# Redesigning a nanobody against a Nocardioides Mur ligase domain

The starting nanobody lay across its target, a Mur ligase domain-containing protein from Nocardioides sp., with CDR3 reaching over the target's strands while CDR2 and the framework leaned against its helices and loops.

Target sequence: MEGSDVAAGLSARPVRPPLTPFRQIVDWLAAEAPVHADGDPTTLITGISLNSTRIVPGDLYAALPGAFTHGAEFARQALASGAVAVLTDSVGATMVPTGTPVAVVDAPRPLLGSLAAKI

Starting nanobody: QVQLVESGGGLVQAGGSLRLSCAASGSILSDYGVGWYRQAPGKQREVVATSSRAGTTYYADSVKGRFTISRDNDKNTVDLQMNNLKPEDTADYYCRAVRFRRLWYKSDYWGQGTQVTVSS

Predicted structure:
């Protein structure tokens, strides 16, 4: 199978992935839940990852709460690996490095499916 | 404008304890997510412990079971109780307070730090 679909008509495997400004990410989130954000709204996002060890440069890192850890503990590592922005909750917001484009919602996990489809 | 002032640092022998305190002025810390960070010489600044506005706490793996973060709303402080200290805990310790006031407006304050040295 060709990997990903992009709607240049019917199906697509783009040579260059679509570029989404961070403001657009925040706008999409705001349509579904109360959101707060900070950082450069023009930052371009090309993908999304939930795993700080599998970051692709240009990713939005979704830093989710876990049973014993919070994904935001790994935000610095994700940024060093090429993540350009973070989506997290209010707990994770206190862990994200200053200056990082960050979007904060109460519950990020339910929003990830629709967000990933739009990116 | 919020000012954060850390205290309680110093020199302690391994196995000892210290209590760091962060006092805030200019705003109420209960409106903020708060945390303690540290930076050892030659290392990146790392999160040590955080407490959300709702009171949910997180600790770095290296300090779990030894350090405890707590708030005192009456004194407008956030403290870090550090027990069973190890030489690798030697660092400058910084208090941080974070709040989002509007969609595109974050308040993010840091203290100037307090030095902790743990001798072997």
């Amino acid at each position: 199978m060709e990997g990903s679909d992009v709607a240049a008509g019917l199906s697509a495997r783009p040579v260059r992935p679509p570029l989404t400004p961070f403001r657009q990410i925040v706008d999409w989130l705001a349509a579904e839940a109360p959101v707060h954000a900070d950082g450069d709204p023009t930052t371009l996002i090309t993908g999304i990852s939930l795993n700080s060890t599998r970051i692709v440069p240009g990713d939005l890192y979704a830093a989710l709460p876990g049973a014993f850890t919070h994904g935001a503990e790994f935000a610095r590592q994700a940024l060093a690996s090429g993540a350009v922005a973070v989506l997290t909750d209010s707990v994770g917001a206190t862990m994200v490095p200053t200056g990082t484009p960050v979007a904060v919602v109460d519950a990020p996990r339910p929003l990830l499916g629709s967000l990933a489809a739009k990116i | 404008q919020v000012q954060l002032v850390e205290s309680g640092g110093g020199l302690v022998q391994a196995g000892g304890s210290l209590r760091l305190s962060c006092a805030a002025s200019g705003s109420i810390l209960s409106d903020y997510g708060v945390g303690w960070y540290r930076q050892a010489p030659g290392k990146q600044r790392e999160v040590v412990a955080t407490s959300s506005r709702a009171g949910t706490t997180y600790y770095a793996d290296s300090v779990k079971g030894r350090f405890t973060i707590s708030r005192d709303n009456d004194k407008n402080t956030v403290d870090l109780q550090m027990n069973n200290l190890k030489p690798e805990d030697t660092a400058d310790y910084y208090c941080r307070a974070v709040r989002f006031r509007r969609l595109w407006y974050k308040s993010d304050y840091w203290g100037q730090g307090t030095q902790v040295t743990v001798s072997s």

In CDR3, Phe100 and Trp104 flanked target Ala37, and Lys106 paired with target Asp38. CDR2 covered target Val91, while framework Tyr37 and Trp110 hydrogen-bonded to the target's Thr94–Thr98 stretch. Numbering is sequential along each chain and follows no antibody scheme. All structures and binding outcomes were computed, and none was measured in the lab.

## Trial 1: F100I and K106R

Phe100 rested on target His36, Ala37, Val102 and Val104, and Lys106 formed a salt bridge with target Asp38. Replacing both was predicted to impair binding severely. The variant could not be placed reliably, so contacts offered no explanation. The starting design remained the template, the best design so far.

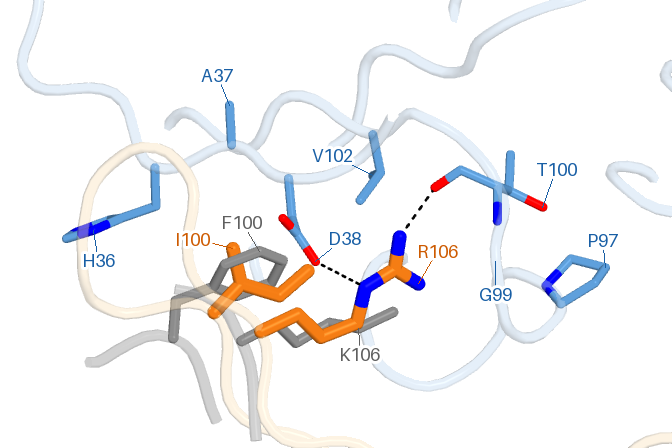
F100I and K106R near target His36, Ala37, Asp38 and Val102, with old side chains gray, new ones orange and target residues blue. Dashes in these pictures mark polar contacts in a single prediction; some don't hold up in repeat predictions, and the text doesn't count them.

## Trial 2: V98L

Val98, in CDR3, sat against target Thr94. With leucine there, predicted affinity decreased. Leu98 also reached target Ala93, but binder Arg96 lost its hydrogen bonds to target Val96 and Thr98. The longer side chain may have pushed its neighbours out of position.

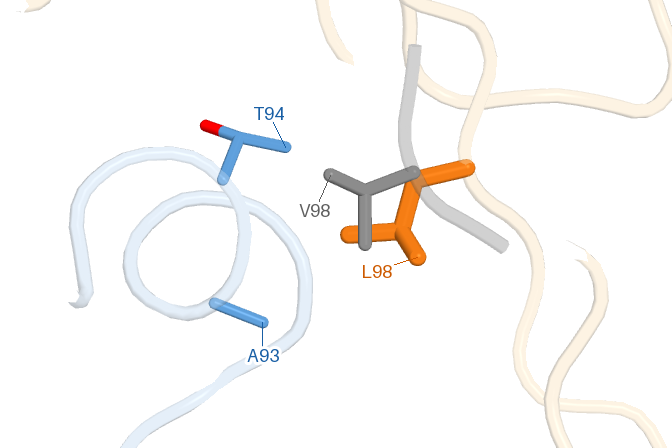
V98L beside target Ala93 and Thr94.

## Trial 3: Y105G and K106R

In CDR3, Tyr105 only grazed target Ala37, next to Lys106 and its salt bridge. The modelled interaction got stronger, and this variant became the template.

Gly105 made a backbone-to-backbone hydrogen bond with target Ala37. Arg106 kept the salt bridge, bonded to target Asp38 through its own backbone, and reached the backbone of target Thr100. Glycine probably let the loop settle against the strand, while arginine offered more hydrogen-bond donors, though their contributions could not be separated.

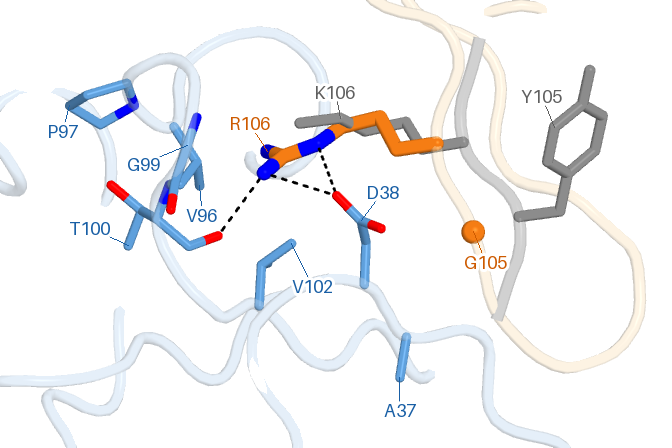
Y105G and K106R with target Ala37, Asp38 and Thr100.

## Trial 4: R101K

Arg101, in CDR3, made marginal contact with target His36. Lysine gave a better predicted binder and was carried forward. It touched His36 just as lightly, leaving the gain unexplained by contacts.

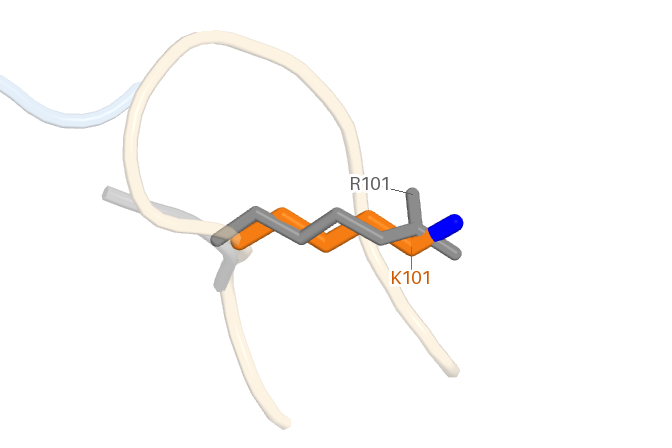
R101K, with no target residue close enough to draw.

## Trial 5: G33T and F100I

Gly33 of CDR1 skimmed target Thr94, and Phe100 by now touched target Asp38 and Ala93 as well as its original partners. Predicted affinity decreased sharply. No dependable binding geometry emerged, so the cause remained open.

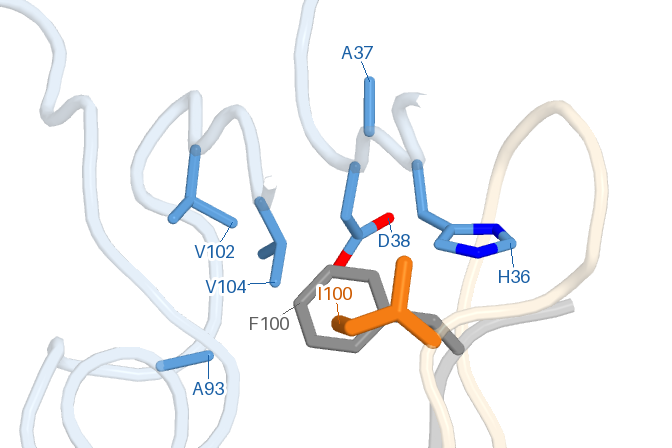
F100I among target His36, Ala37, Val102 and Val104.

## Trial 6: V98L and F100I

Val98 lay at the edge of target Ala93, which Phe100 also contacted. The pair was expected to reduce affinity greatly. Leu98 made only glancing contacts, Ile100 fell short of target Asp38, Ala93 and Val104, and binder Trp104 lost a hydrogen bond to target Gly39. Together the changes seemed to seat CDR3 less well.

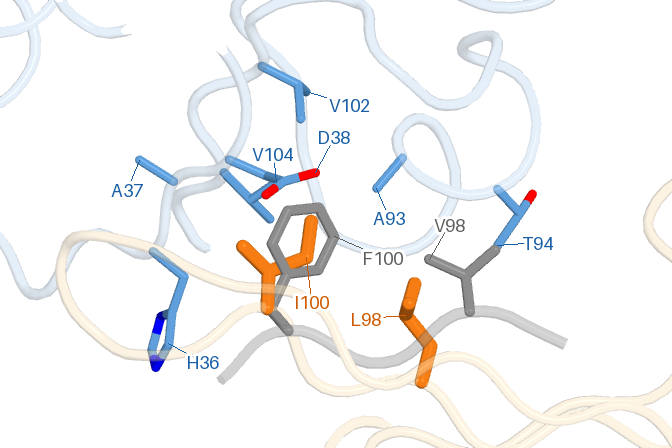
V98L and F100I with target Ala93, Thr94, Val102 and Val104.

## Trial 7: L103G and S107Y

Neither Leu103 nor Ser107, both in CDR3, had a persistent target contact. Predicted affinity hardly moved, and the template was kept. Gly103 brushed target Ala37 and Tyr107 found no lasting partner, suggesting that these side chains contributed little.

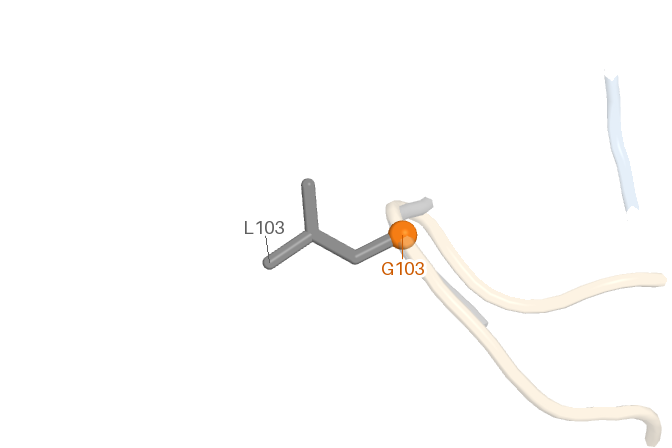
L103G, with no target residue within drawing range.

## Trial 8: D31S and F100I

Asp31 of CDR1 had no regular partner, whereas Phe100 spanned the target's strands and Ala93. This variant was about as good a predicted binder as the template and was not adopted. Ser31 stayed unengaged. Ile100 gave up target Asp38 and Ala93 but held Val104, and a new backbone bond from binder Lys101 to target Ala37 may have compensated.

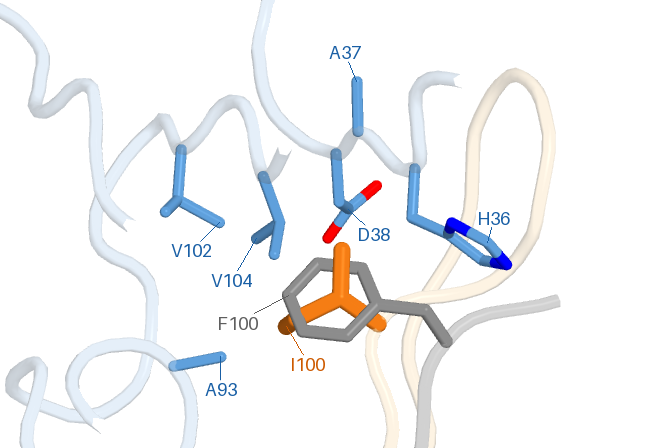
F100I facing target Ala37, Asp38, Ala93 and Val104.

## Trial 9: K101L

Lys101 only just reached target His36. Leucine was predicted to impair binding. Its backbone gained a hydrogen bond to His36, so the contacts did not explain the loss. A hydrophobic side chain may be poorly suited to this peripheral position.

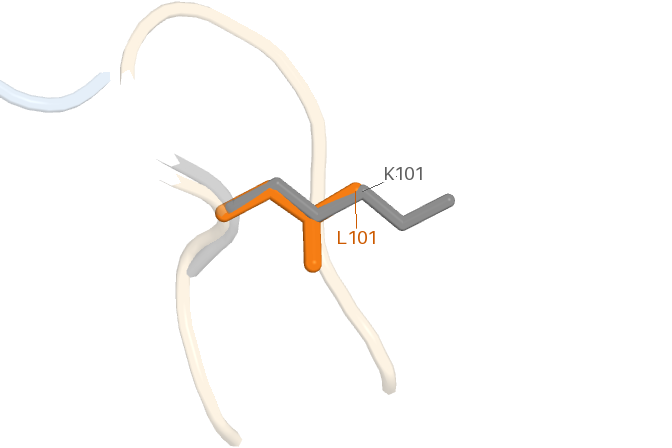
K101L, with no target residue near enough to show.

## Trial 10: S52T and A54D

In CDR2, Ser52 lightly touched target Ser90, and Ala54 had no consistent contact. The combination was expected to enhance affinity and became the template. Thr52 settled against target Val91, and binder Thr50 gained a hydrogen bond to target Thr94. Threonine's extra methyl plausibly suited the valine, although Asp54, itself without a steady partner, could have helped indirectly.

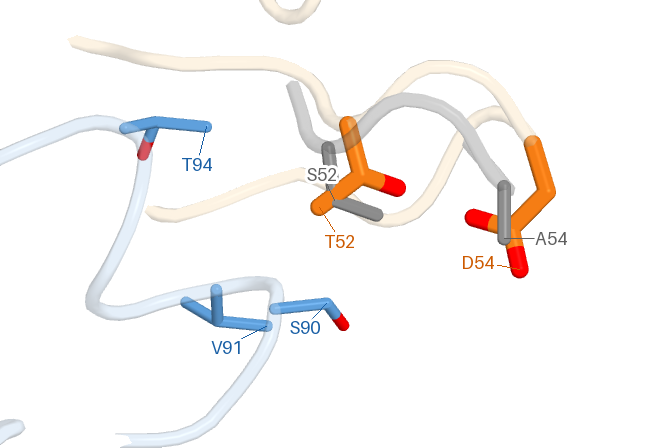
S52T and A54D with target Ser90, Val91 and Thr94.

## Trial 11: G33T and F100I

On the updated template, Gly33 still grazed target Thr94 and Phe100 still covered the strands. The modelled interaction got much weaker. Thr33 pressed against target Thr94, binder Thr50 lost its packing and hydrogen bond there, and Ile100 covered less of the target. Thr33 may have crowded Thr50 off the helix.

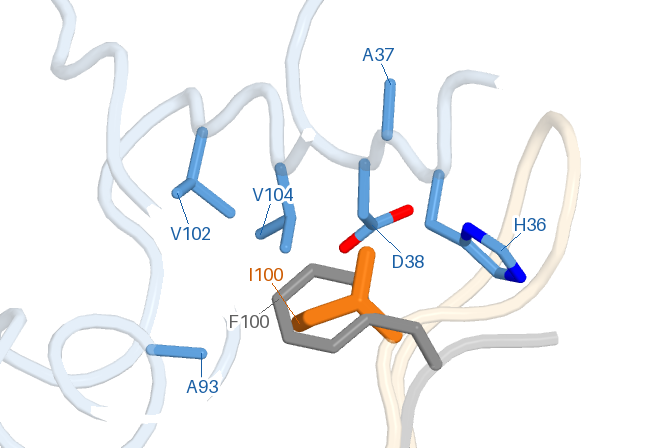
F100I alongside target His36, Ala93, Val102 and Val104.

## Trial 12: F100W and W104S

Phe100 lay on the strands, while Trp104 nestled among target Phe22, Arg23, Val26, Ala37, Asp38 and Pro41 and bonded to the Gly39 backbone. The result was a far poorer predicted binder, with no trustworthy placement. Serine presumably could not fill the tryptophan's largely hydrophobic site, and Trp100 may also have been too bulky.

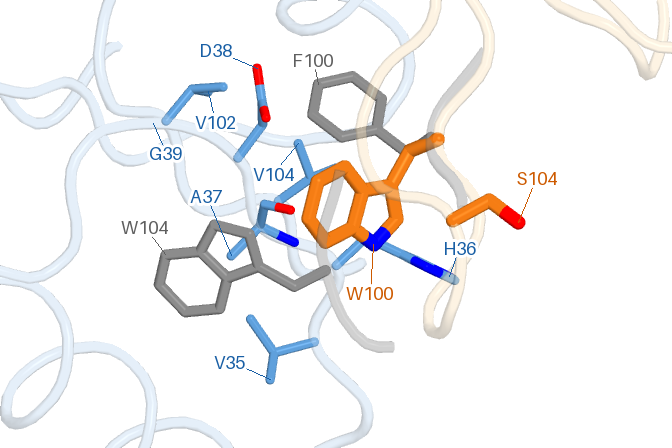
F100W and W104S, laid onto the earlier design's pose, with target Val35 to Gly39, Val102 and Val104.

## Trial 13: F100P and G105A

Phe100 supplied broad packing, and Gly105 the backbone bond to target Ala37. Predicted affinity decreased steeply. Ala105 kept that bond, but Pro100 contacted only target His36, and binder Trp104 and Arg106 lost hydrogen bonds. Proline's small ring and constrained backbone were a likely cause, though not isolated here.

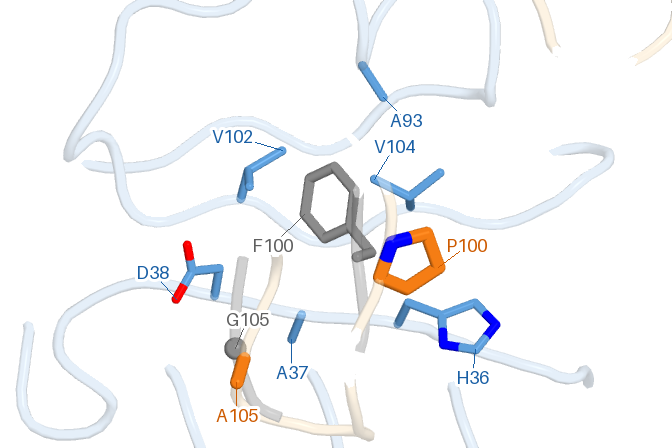
F100P and G105A near target His36, Ala37 and Asp38.

## Trial 14: T52V and G105A

Thr52 leaned on target Val91, and Gly105 was bonded to target Ala37. The modelled interaction got weaker. Val52 preserved the packing, but this time Ala105 lost the backbone bond, and binder Thr50 lost its bond to target Thr94. Either the added methyl in CDR3 or the missing hydroxyl in CDR2 could have been responsible.

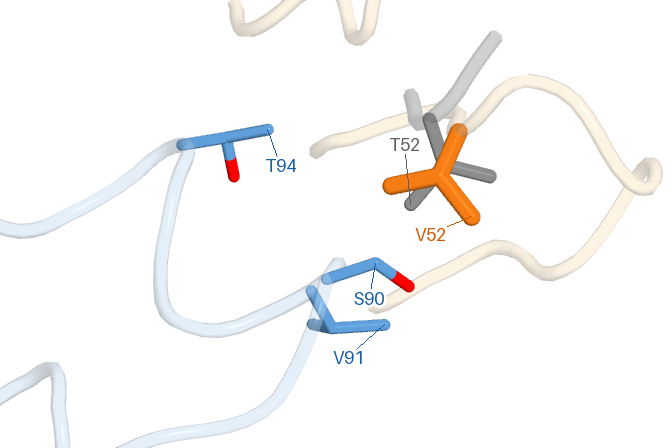
T52V beside target Ser90, Val91 and Thr94.

## Trial 15: F100I

Phe100 contacted target His36, Ala37, Asp38, Ala93, Val102 and Val104. Isoleucine alone left predicted affinity essentially unchanged, and phenylalanine stayed. Ile100 retained all but Asp38 and Ala93, while binder Lys101 again bonded to the target's Ala37 backbone.

An aromatic ring thus appeared dispensable. The comparison also implicated G33T in trial 11, at least alongside Ile100. Since Ile100 and Arg106 coexisted here, their effect in trial 1 probably depended on the surrounding sequence.

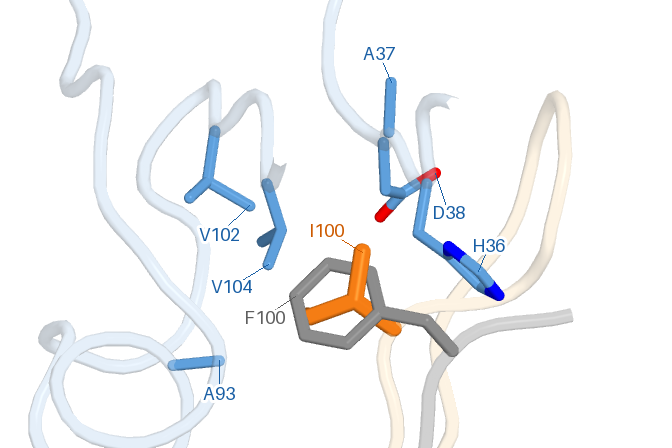
F100I with target His36, Ala37, Asp38, Ala93, Val102 and Val104.

## Trial 16: S51G and Y58D

In CDR2, Ser51 scarcely met target Thr94, but Tyr58 lay against target Thr69, His70, Val91 and Met95, hydrogen-bonding to the His70 backbone and Glu73. These changes were predicted to impair binding greatly. Gly51 had no stable contact, and Asp58 kept only the Met95 packing while bringing negative charge near target Glu73. Lost packing and repulsion probably both contributed.

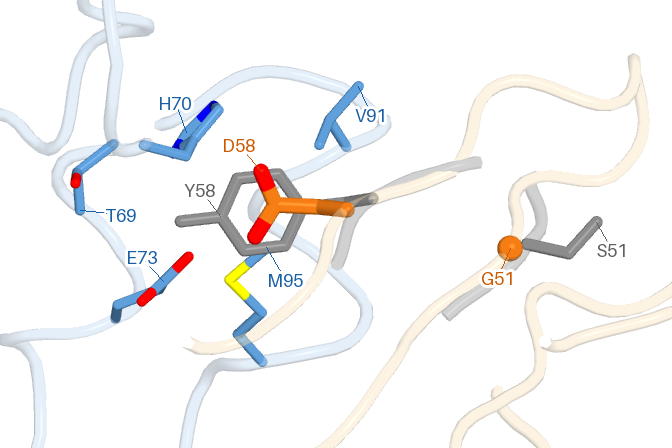
S51G and Y58D with target Thr69, His70, Glu73, Val91 and Met95.

## Trial 17: Y58E and F100W

Tyr58 bonded to target Glu73, while Phe100 covered target Val102 and Val104. Exchanging both gave a much poorer predicted binder. Its position was too uncertain to read contacts, but another acid near Glu73 and a larger ring on the strands were both plausible liabilities.

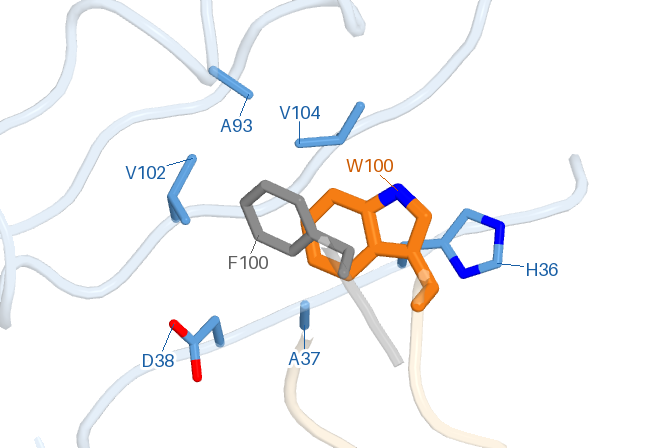
F100W among target His36, Ala37, Val102 and Val104.

## Trial 18: T50P and R106K

Thr50 of CDR2 packed and hydrogen-bonded with target Thr94, and Arg106 linked target Asp38 and Thr100. The pair was expected to reduce affinity substantially. Pro50, lacking a hydroxyl, touched target Met95 instead. Lys106 stayed against Asp38 but lost the salt bridge and the Thr100 bond. Either set of losses could have mattered, and proline may also have strained the backbone.

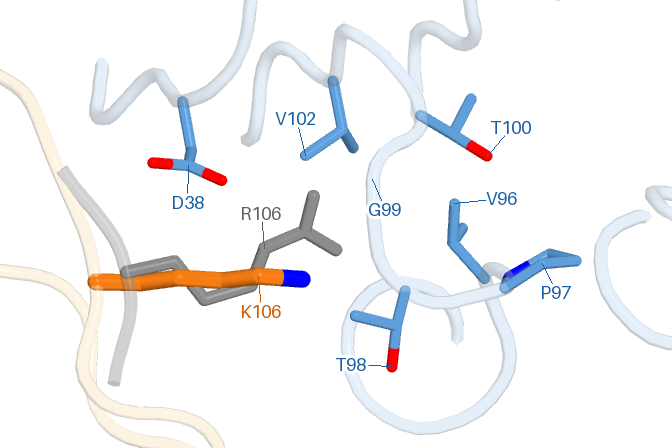
R106K near target Asp38, Thr98 and Thr100.

## The final design

The best design came from trial 10 and carried S52T, A54D, R101K, Y105G and K106R. It was a far better predicted binder than the start, with a confidently modelled interface.

Final nanobody: QVQLVESGGGLVQAGGSLRLSCAASGSILSDYGVGWYRQAPGKQREVVATSTRDGTTYYADSVKGRFTISRDNDKNTVDLQMNNLKPEDTADYYCRAVRFKRLWGRSDYWGQGTQVTVSS

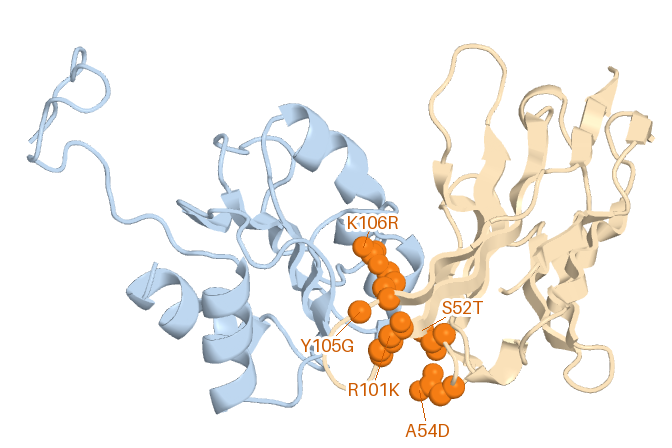
The whole final complex, with the target pale blue, the binder pale orange and side chains that differ from the start as orange spheres.

## What this target wants from a binder

Along the target's His36–Asp38 strand, the predictions favored hydrophobic packing combined with backbone hydrogen bonds. Binder position 100 suited phenylalanine, with isoleucine tolerated only in some backgrounds, and Trp104 filled the site by target Phe22 and Val26. Glycine at binder position 105 and arginine at 106 were favored together, engaging target Ala37, Asp38 and Thr100. At binder position 101, lysine was preferred to arginine or leucine for unclear reasons.

On the helical side, the predictions favored binder Tyr58, with its ring for packing and hydroxyl for hydrogen bonding, and threonines at 50 and 52 against target Thr94 and Val91. Binder Tyr37, Arg96, Asp108 and Trp110 supplied further hydrogen bonds but were never varied.

The predictions disfavored extra bulk at binder positions 33 and 98, near target Thr94. Acids at binder position 58, proline at 50 or 100, tryptophan at 100, serine at 104 and alanine at 105 also looked best avoided, although each was tried only alongside another change.